Side-chain changes in a minibinder against an actinomycete NAD(P)-binding protein

The target was an NAD(P)-binding domain-containing protein from Actinomycetes, possibly one domain of it: MSTFVVVGGAGRTGRRITERLASGGHRVVVAGRSTEPPLDLTAKPDPALFVGTEGVVIVAEPPKEPDAAEAAMHGGVAAIAEIAAREDIPVVLVSQIYLTRPAEHPEMSARIDARARGEQALRESGAQYTIVRPSWLHDLPAGGVRVEQGDTGEGRVSRDAVADAVVAALFDPSASGKTFELYDDEDSPRPDWPSVFAALHPDQ

The starting design was a three-helix minibinder of 70 residues: MNYEGMTPLERIIEAASDAYSEAIENGIYSKEMLETLKAILEEAKNNDDIPFSLELFVSYLIKAIEEKLQ

In silico complex, binder last:
Amino acid sequence: MSTFVVVGGAGRTGRRITERLASGGHRVVVAGRSTEPPLDLTAKPDPALFVGTEGVVIVAEPPKEPDAAEAAMHGGVAAIAEIAAREDIPVVLVSQIYLTRPAEHPEMSARIDARARGEQALRESGAQYTIVRPSWLHDLPAGGVRVEQGDTGEGRVSRDAVADAVVAALFDPSASGKTFELYDDEDSPRPDWPSVFAALHPDQ
Amino acid sequence: MNYEGMTPLERIIEAASDAYSEAIENGIYSKEMLETLKAILEEAKNNDDIPFSLELFVSYLIKAIEEKLQ
């Protein structure tokens, strides 16, 4: 039995992750602004929330207001990454596609850039990490999945497929130091995650 | 599409997306239909409660519709 913290674990993707971890016999701490214990990504996290855990998932959506998005998606992610590096806890960050393409969505660029800064802070933190970038989420069951790197794709992805990828990454050292994007693709197989992770290029 | 568990905003966006995709796939659409779908999506995008990932999806879809209207 291991203990995991899921930041944003009460959301639709977060619940799918927590349910999978709980079904695997693990203890899950769901952390959010209205949970017990509370965690507000716009504020400094309490390091005690992470002591004795074996993994952290960050699956929170950015606030709409740009300063709050910066505080949460950059500042909050960086602070958790610092704690995780010190405590030797792997981090799986659920990000989003388009992080290298803010000019395509100029009215949203401040929030896209905040996420990009959070990703980079995690990469630079010294923590073991995996960054999962879903495409546009939906609630239908998972099918075939296309996994890409480079942030050039378009598409949609099942929240179930994202949850599968996140949980697989938490337990597979081959996922460490890697960033990838997920898309539904009926022409692709259901993923064999160990093989998928092994084939990915590291971020460096 | 199963809308159970969606907010009203999410249901409207998914319905508009489904209608657009079907119309394009079948080649059955009018300027008025596309303009209506775009207006629905623009209203949804400006909602203060729209999740970020869904706002990105709506932005992409509006852009695709605009290209068809040219």

The site combined nonpolar target side chains (Pro62, Tyr98, Met108, Ile112, Trp136) with charged ones (Arg12, Glu61, Lys64, Glu107, Arg111, Arg156). The binder met it mainly through helix 3, with salt bridges also coming from helices 1 and 2. All structures and binding effects described here were computed, not measured. Each step changed the parent, meaning the best design up to that point, and was compared with it.

Step 1. Binder glutamate 10, which formed a salt bridge from helix 1 to target Arg12, was changed to leucine. This was predicted to impair binding, and the parent stayed. The variant could not be placed reliably on the target, perhaps because leucine offered the arginine no opposite charge.

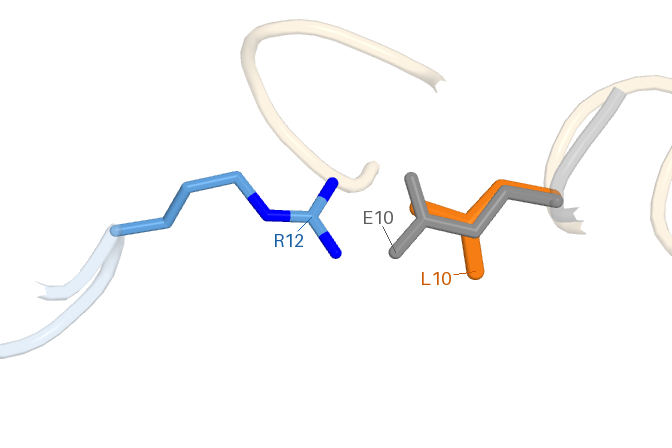
Glutamate 10 to leucine near target Arg12, overlaid on the parent's pose, with the old side chain gray, the new one orange and target residues blue. In every panel, a dashed line is a polar contact in that particular model; the discussion ignores those that don't recur across predictions.

Step 2. The same glutamate 10 became isoleucine, and loop aspartate 48, which grazed target Lys64, became glycine. The variant scored below the parent and was dropped. Its position was uncertain; losing the charge opposite Arg12 or loosening the loop could have been responsible.

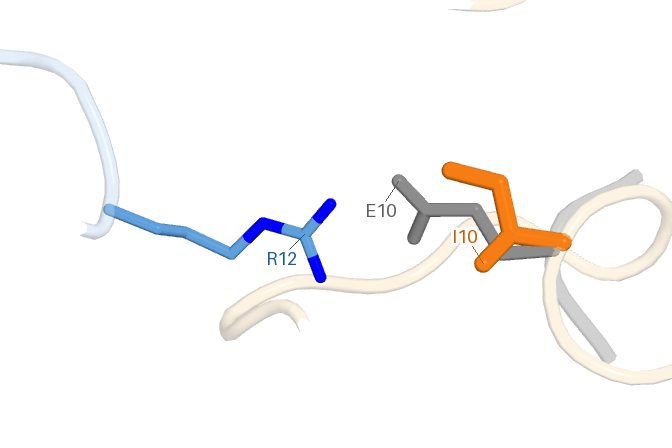
Glutamate 10 to isoleucine near target Arg12, overlaid on the parent's pose.

Step 3. In binder helix 3, glutamate 55 became methionine and leucine 56 became serine. The glutamate had paired with target Lys64 and Arg111 and touched Met108, while the leucine lay among target Gln96, Tyr98, His105, Met108 and Ile112. The variant was predicted to bind more weakly and was set aside. No dependable pose emerged. Methionine could not form salt bridges, and serine probably left nonpolar space unfilled, but their effects were not separated.

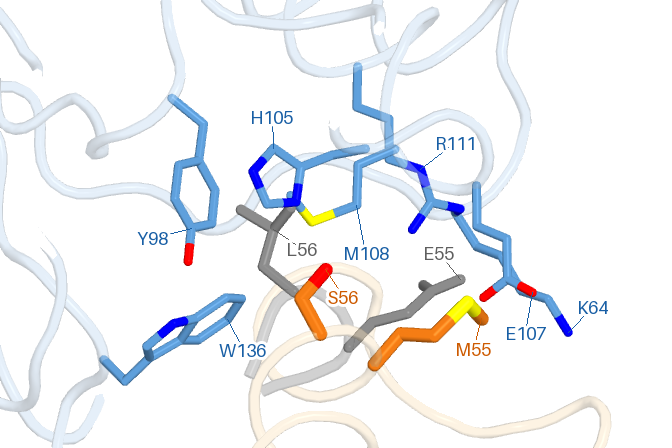
Glutamate 55 to methionine and leucine 56 to serine, with target Lys64, Tyr98, His105, Met108 and Arg111.

Step 4. Serine 17 in binder helix 1, which had no consistent target contact, was changed to alanine. This was predicted to improve binding, and the variant became the parent. Ala17 rested against target Trp136. Binder Pro51 also reached target Glu61 and binder Ser53 gained a backbone hydrogen bond to Gln96, while binder Ser59 lost its hydrogen bonds to His105 and Glu107. Alanine probably suited both the helix and the neighboring indole ring better than a hydroxyl did.

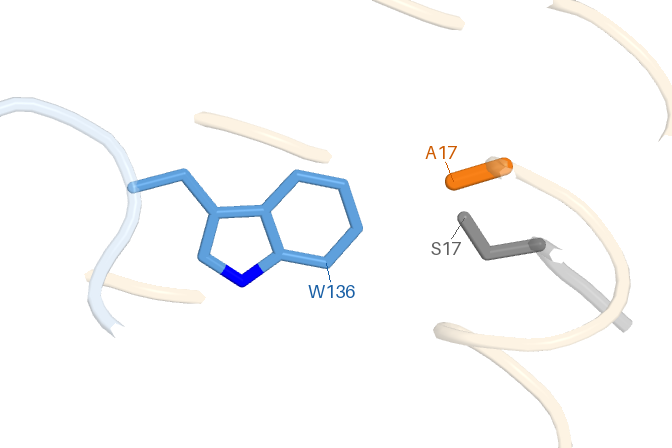
Serine 17 to alanine beside target Trp136.

Step 5. Binder proline 51 became isoleucine, serine 53 glycine and phenylalanine 57 isoleucine. The proline had touched target Glu61, the serine had hydrogen-bonded to Glu61 and Gln96, and the phenylalanine had lain against Tyr98 and Trp136. The variant scored far below the parent, which was retained. Its binding geometry was unresolved. Losing a hydroxyl, an aromatic ring and backbone rigidity around the start of helix 3 may all have contributed.

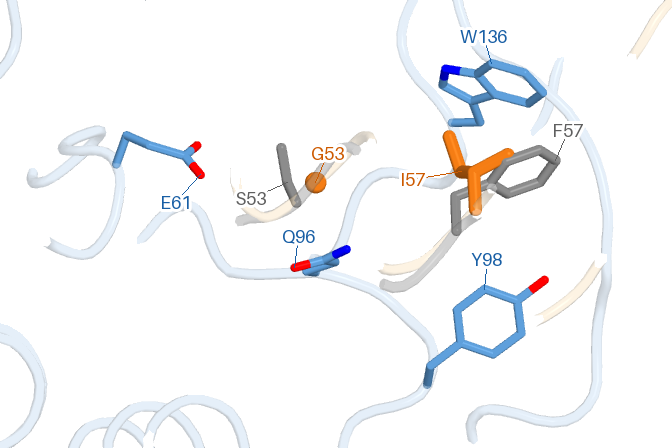
Serine 53 to glycine and phenylalanine 57 to isoleucine, overlaid on the parent's pose, with target Glu61, Gln96, Tyr98 and Trp136.

Step 6. Binder aspartate 48, at the fringe of target Lys64, was lengthened to glutamate. Predicted binding was essentially unchanged, so the parent stayed. Glu48 kept the charge and likewise only brushed the lysine, suggesting that the extra reach added little.

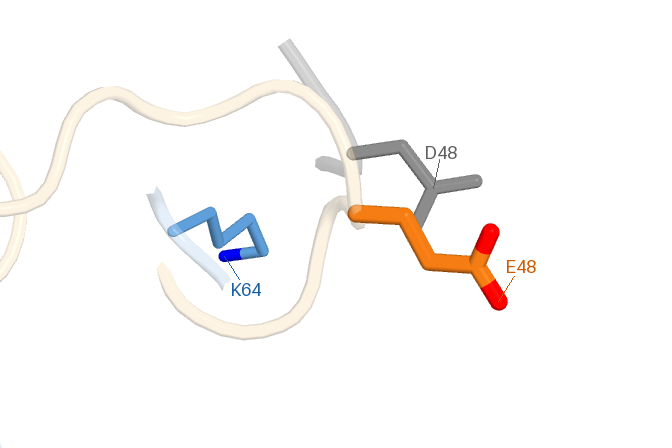
Aspartate 48 to glutamate near target Lys64.

Step 7. The binder changes were aspartate 18 to phenylalanine, phenylalanine 52 to leucine and serine 53 to proline. Asp18 had skimmed target Arg156. Phe52 had nestled among target Pro62, Met108, Arg111 and Ile112, its backbone bonded to Glu61, and Ser53 had bonded to Glu61 and Gln96. The variant was predicted to bind much more weakly and was discarded. No trustworthy complex was obtained. Leucine may have underfilled the ring's space, and proline lacked both serine's hydroxyl and its backbone NH.

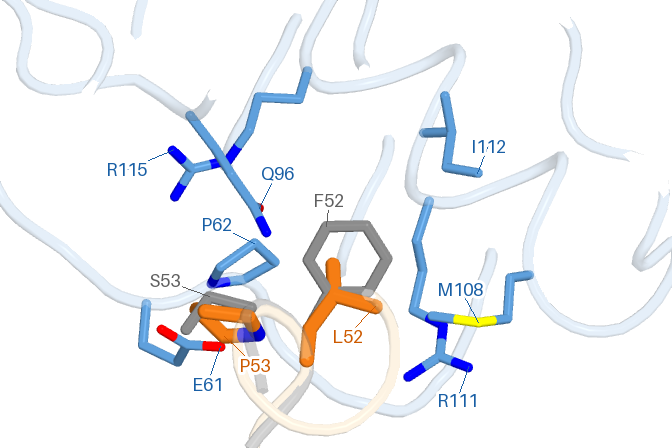
Phenylalanine 52 to leucine and serine 53 to proline, overlaid on the parent's pose, with target Glu61, Pro62, Gln96, Met108, Arg111 and Ile112.

Step 8. Binder glutamate 10 became isoleucine and glutamate 55 became glutamine. They had formed salt bridges with target Arg12 and Arg111 respectively, and Glu55 had also touched Met108. By the score the variant was greatly inferior, and it was not kept. Its placement was doubtful, plausibly because two arginines had lost their charged partners, even though glutamine preserved glutamate's shape.

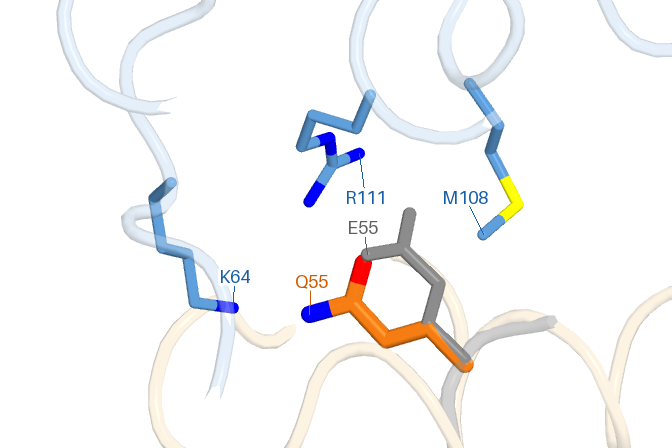
Glutamate 55 to glutamine, overlaid on the parent's pose, with target Lys64, Met108 and Arg111.

Step 9. Binder proline 51 became glycine, glutamate 55 aspartate and phenylalanine 57 valine. The old residues had contacted target Glu61, Met108 and Arg111, and Tyr98 and Trp136, in that order. Together the changes were predicted to impair binding severely, leaving the parent in place. The model settled on no clear pose. All three replacements were smaller and may have fallen short of their partners.

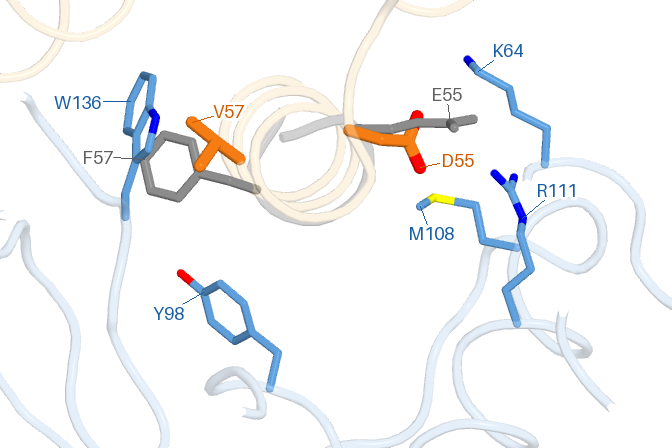
Glutamate 55 to aspartate and phenylalanine 57 to valine, overlaid on the parent's pose, with target Tyr98, Met108, Arg111 and Trp136.

Step 10. Binder glutamate 10, the partner of target Arg12, was changed to tryptophan. The variant was predicted to bind far worse and was rejected. It could not be positioned with confidence. As with leucine and isoleucine, the missing charge was a possible cause, here perhaps compounded by bulk.

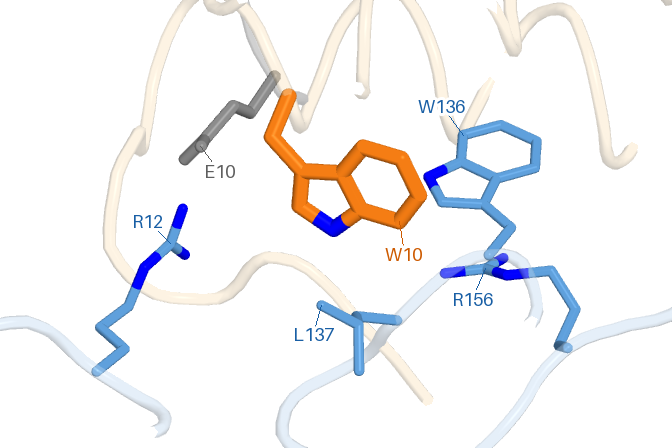
Glutamate 10 to tryptophan, overlaid on the parent's pose, with target Arg12, Trp136, Leu137 and Arg156.

Step 11. Tyrosine 3 in the binder's opening loop became glutamate, and alanine 23 in helix 1 became serine. Neither had held a contact with the target. The variant scored about level with the parent and was not adopted. Both new residues also stayed clear of the target, which probably explained the tolerance, although binder Lys63 now touched target His105.

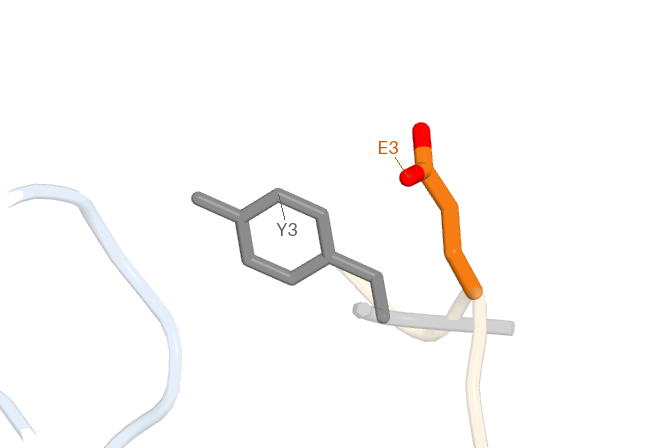
Tyrosine 3 to glutamate, with the old binder overlaid on the new pose and no target residue near enough to draw.

Step 12. Binder lysine 45 in helix 2 became valine, while in the next loop asparagine 47 became serine and aspartate 49 tyrosine. Lys45 had paired with target Glu107, Asn47 had grazed Lys64, and Asp49 had no regular partner. The variant was inferior by the score and went no further. Its pose was uncertain, and either the lost charge pair or an altered loop might have been the cause.

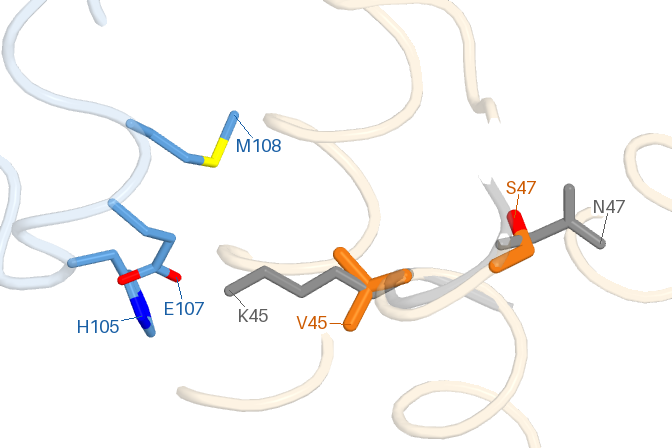
Lysine 45 to valine and asparagine 47 to serine, overlaid on the parent's pose, with target His105, Glu107 and Met108.

Step 13. Binder phenylalanine 52 became histidine and glutamate 55 became aspartate. The ring had sat among target Pro62, Met108, Arg111 and Ile112, and the acid had contacted Met108 and Arg111. Binding was predicted to be worse, and the parent remained. No reliable arrangement was found. A polar ring may have suited the largely nonpolar surroundings poorly, and aspartate may have lacked the reach for Arg111.

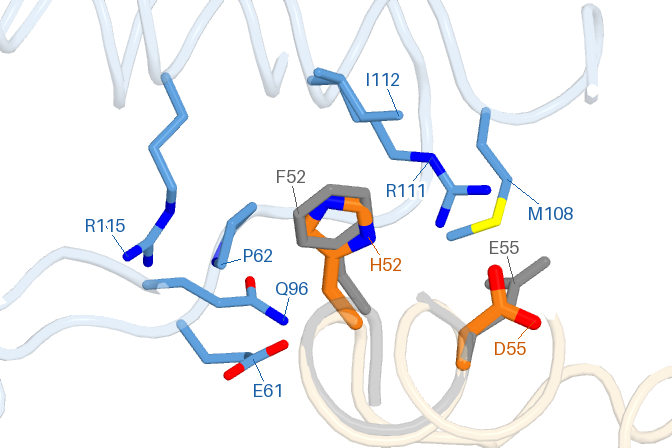
Phenylalanine 52 to histidine and glutamate 55 to aspartate, overlaid on the parent's pose, with target Pro62, Met108, Arg111 and Ile112.

Step 14. Tyrosine 20 in binder helix 1, without a steady target partner, became tryptophan, and asparagine 47, marginally in contact with target Lys64, became aspartate. The variant was predicted to bind much more tightly and became the parent. The pose shifted, and Asp47 made a backbone hydrogen bond to Lys64. Binder Phe52 added contacts with target Gln96 and Arg115, and Ser53 bonded to the backbone of target Leu137. Binder Ile13 and Ala17 left Trp136, and Pro51 left Glu61. Trp20 itself made no lasting contact. A better seating of helix 3 may have underlain the gain, but neither change could be credited alone.

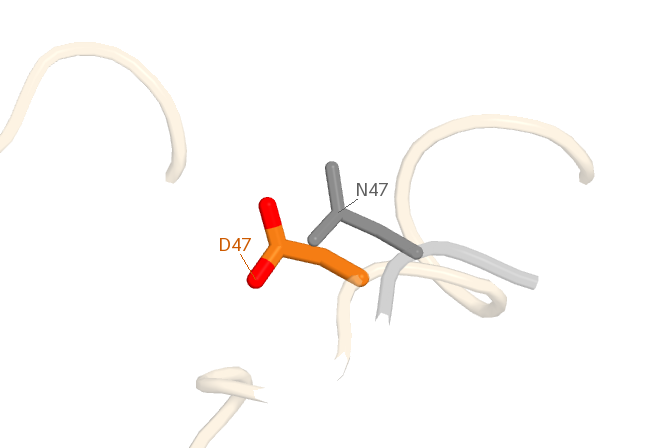
Asparagine 47 to aspartate, with no target residue near enough to draw.

Step 15. Binder isoleucine 13 in helix 1 and valine 58 in helix 3 both became serine. Neither consistently touched the target in this parent. The variant scored far below it and was dropped. Its placement was unreliable, and interface contacts did not explain the loss. Polar replacements may have disturbed the binder's own packing.

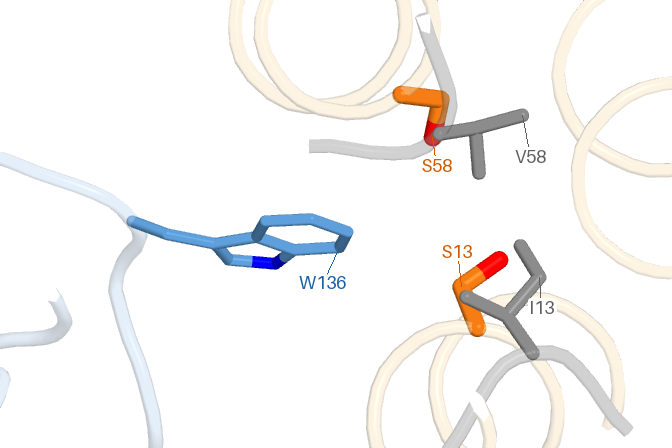
Isoleucine 13 to serine and valine 58 to serine, with target Trp136.

Step 16. The binder changes were isoleucine 13 to serine, alanine 23 to isoleucine and aspartate 48 to glutamate. Only Asp48 had touched the target, lightly, at Lys64. The combination was predicted to improve binding greatly and was kept. Contacts at the changed positions stayed as sparse as before, but binder Trp20 now lay against target Trp136, Gly155 and Arg156. The salt bridges from binder Glu10 to Arg12 and Glu14 to Arg156 disappeared, as did the bond from Ser53 to Leu137. The changes probably acted indirectly, letting helix 1 present its tryptophan. Ser13 was evidently tolerable here, which cast suspicion on Ser58, or the pairing of the two, in step 15.

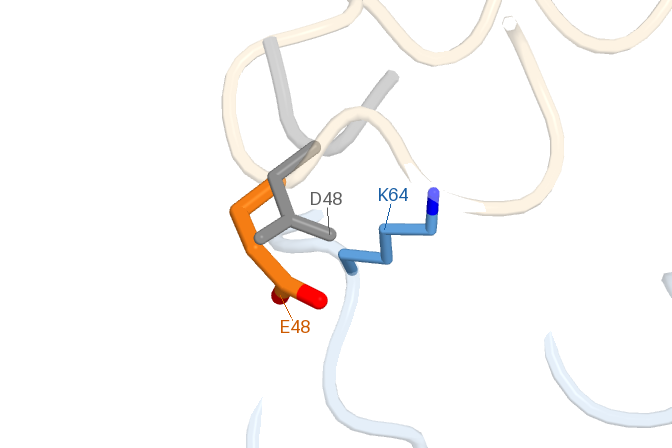
Aspartate 48 to glutamate near target Lys64.

The design from step 16 was the best overall, scoring far above the start with a confidently modelled interface. It carried Ser13, Ala17, Trp20, Ile23, Asp47 and Glu48: MNYEGMTPLERISEAAADAWSEIIENGIYSKEMLETLKAILEEAKNDEDIPFSLELFVSYLIKAIEEKLQ

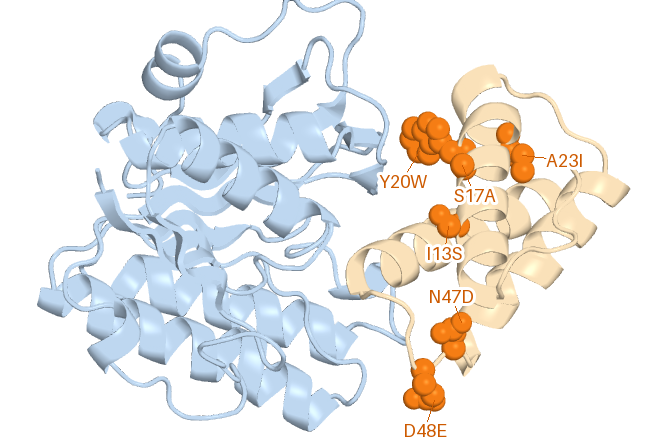
The final complex, with the target pale blue, the binder pale orange and side chains differing from the start as orange spheres.

The predictions favored a binder anchored by helix 3. Its Phe52 filled the space among target Pro62, Met108, Arg111 and Ile112, while Leu56, Phe57 and Tyr60 brought large hydrophobic side chains to target Trp136 and its neighbors. Binder Trp20 extended that cover across target Glu154, Gly155 and Arg156. The favored polar partners were a long acid at binder position 55 for target Lys64 and Arg111, and small hydroxyls at 53 and 59 for Glu61 and His105. Target Lys64 also made backbone hydrogen bonds with binder Ala44, Lys45 and Asp47.

The predictions disfavored shrinking the hydrophobic anchors or making them polar, replacing Ser53, and shortening or neutralizing Glu55, though these changes were only tested in combinations. They also disfavored hydrophobic replacements for Glu10 in the earlier parents, although its salt bridge was absent from the final model.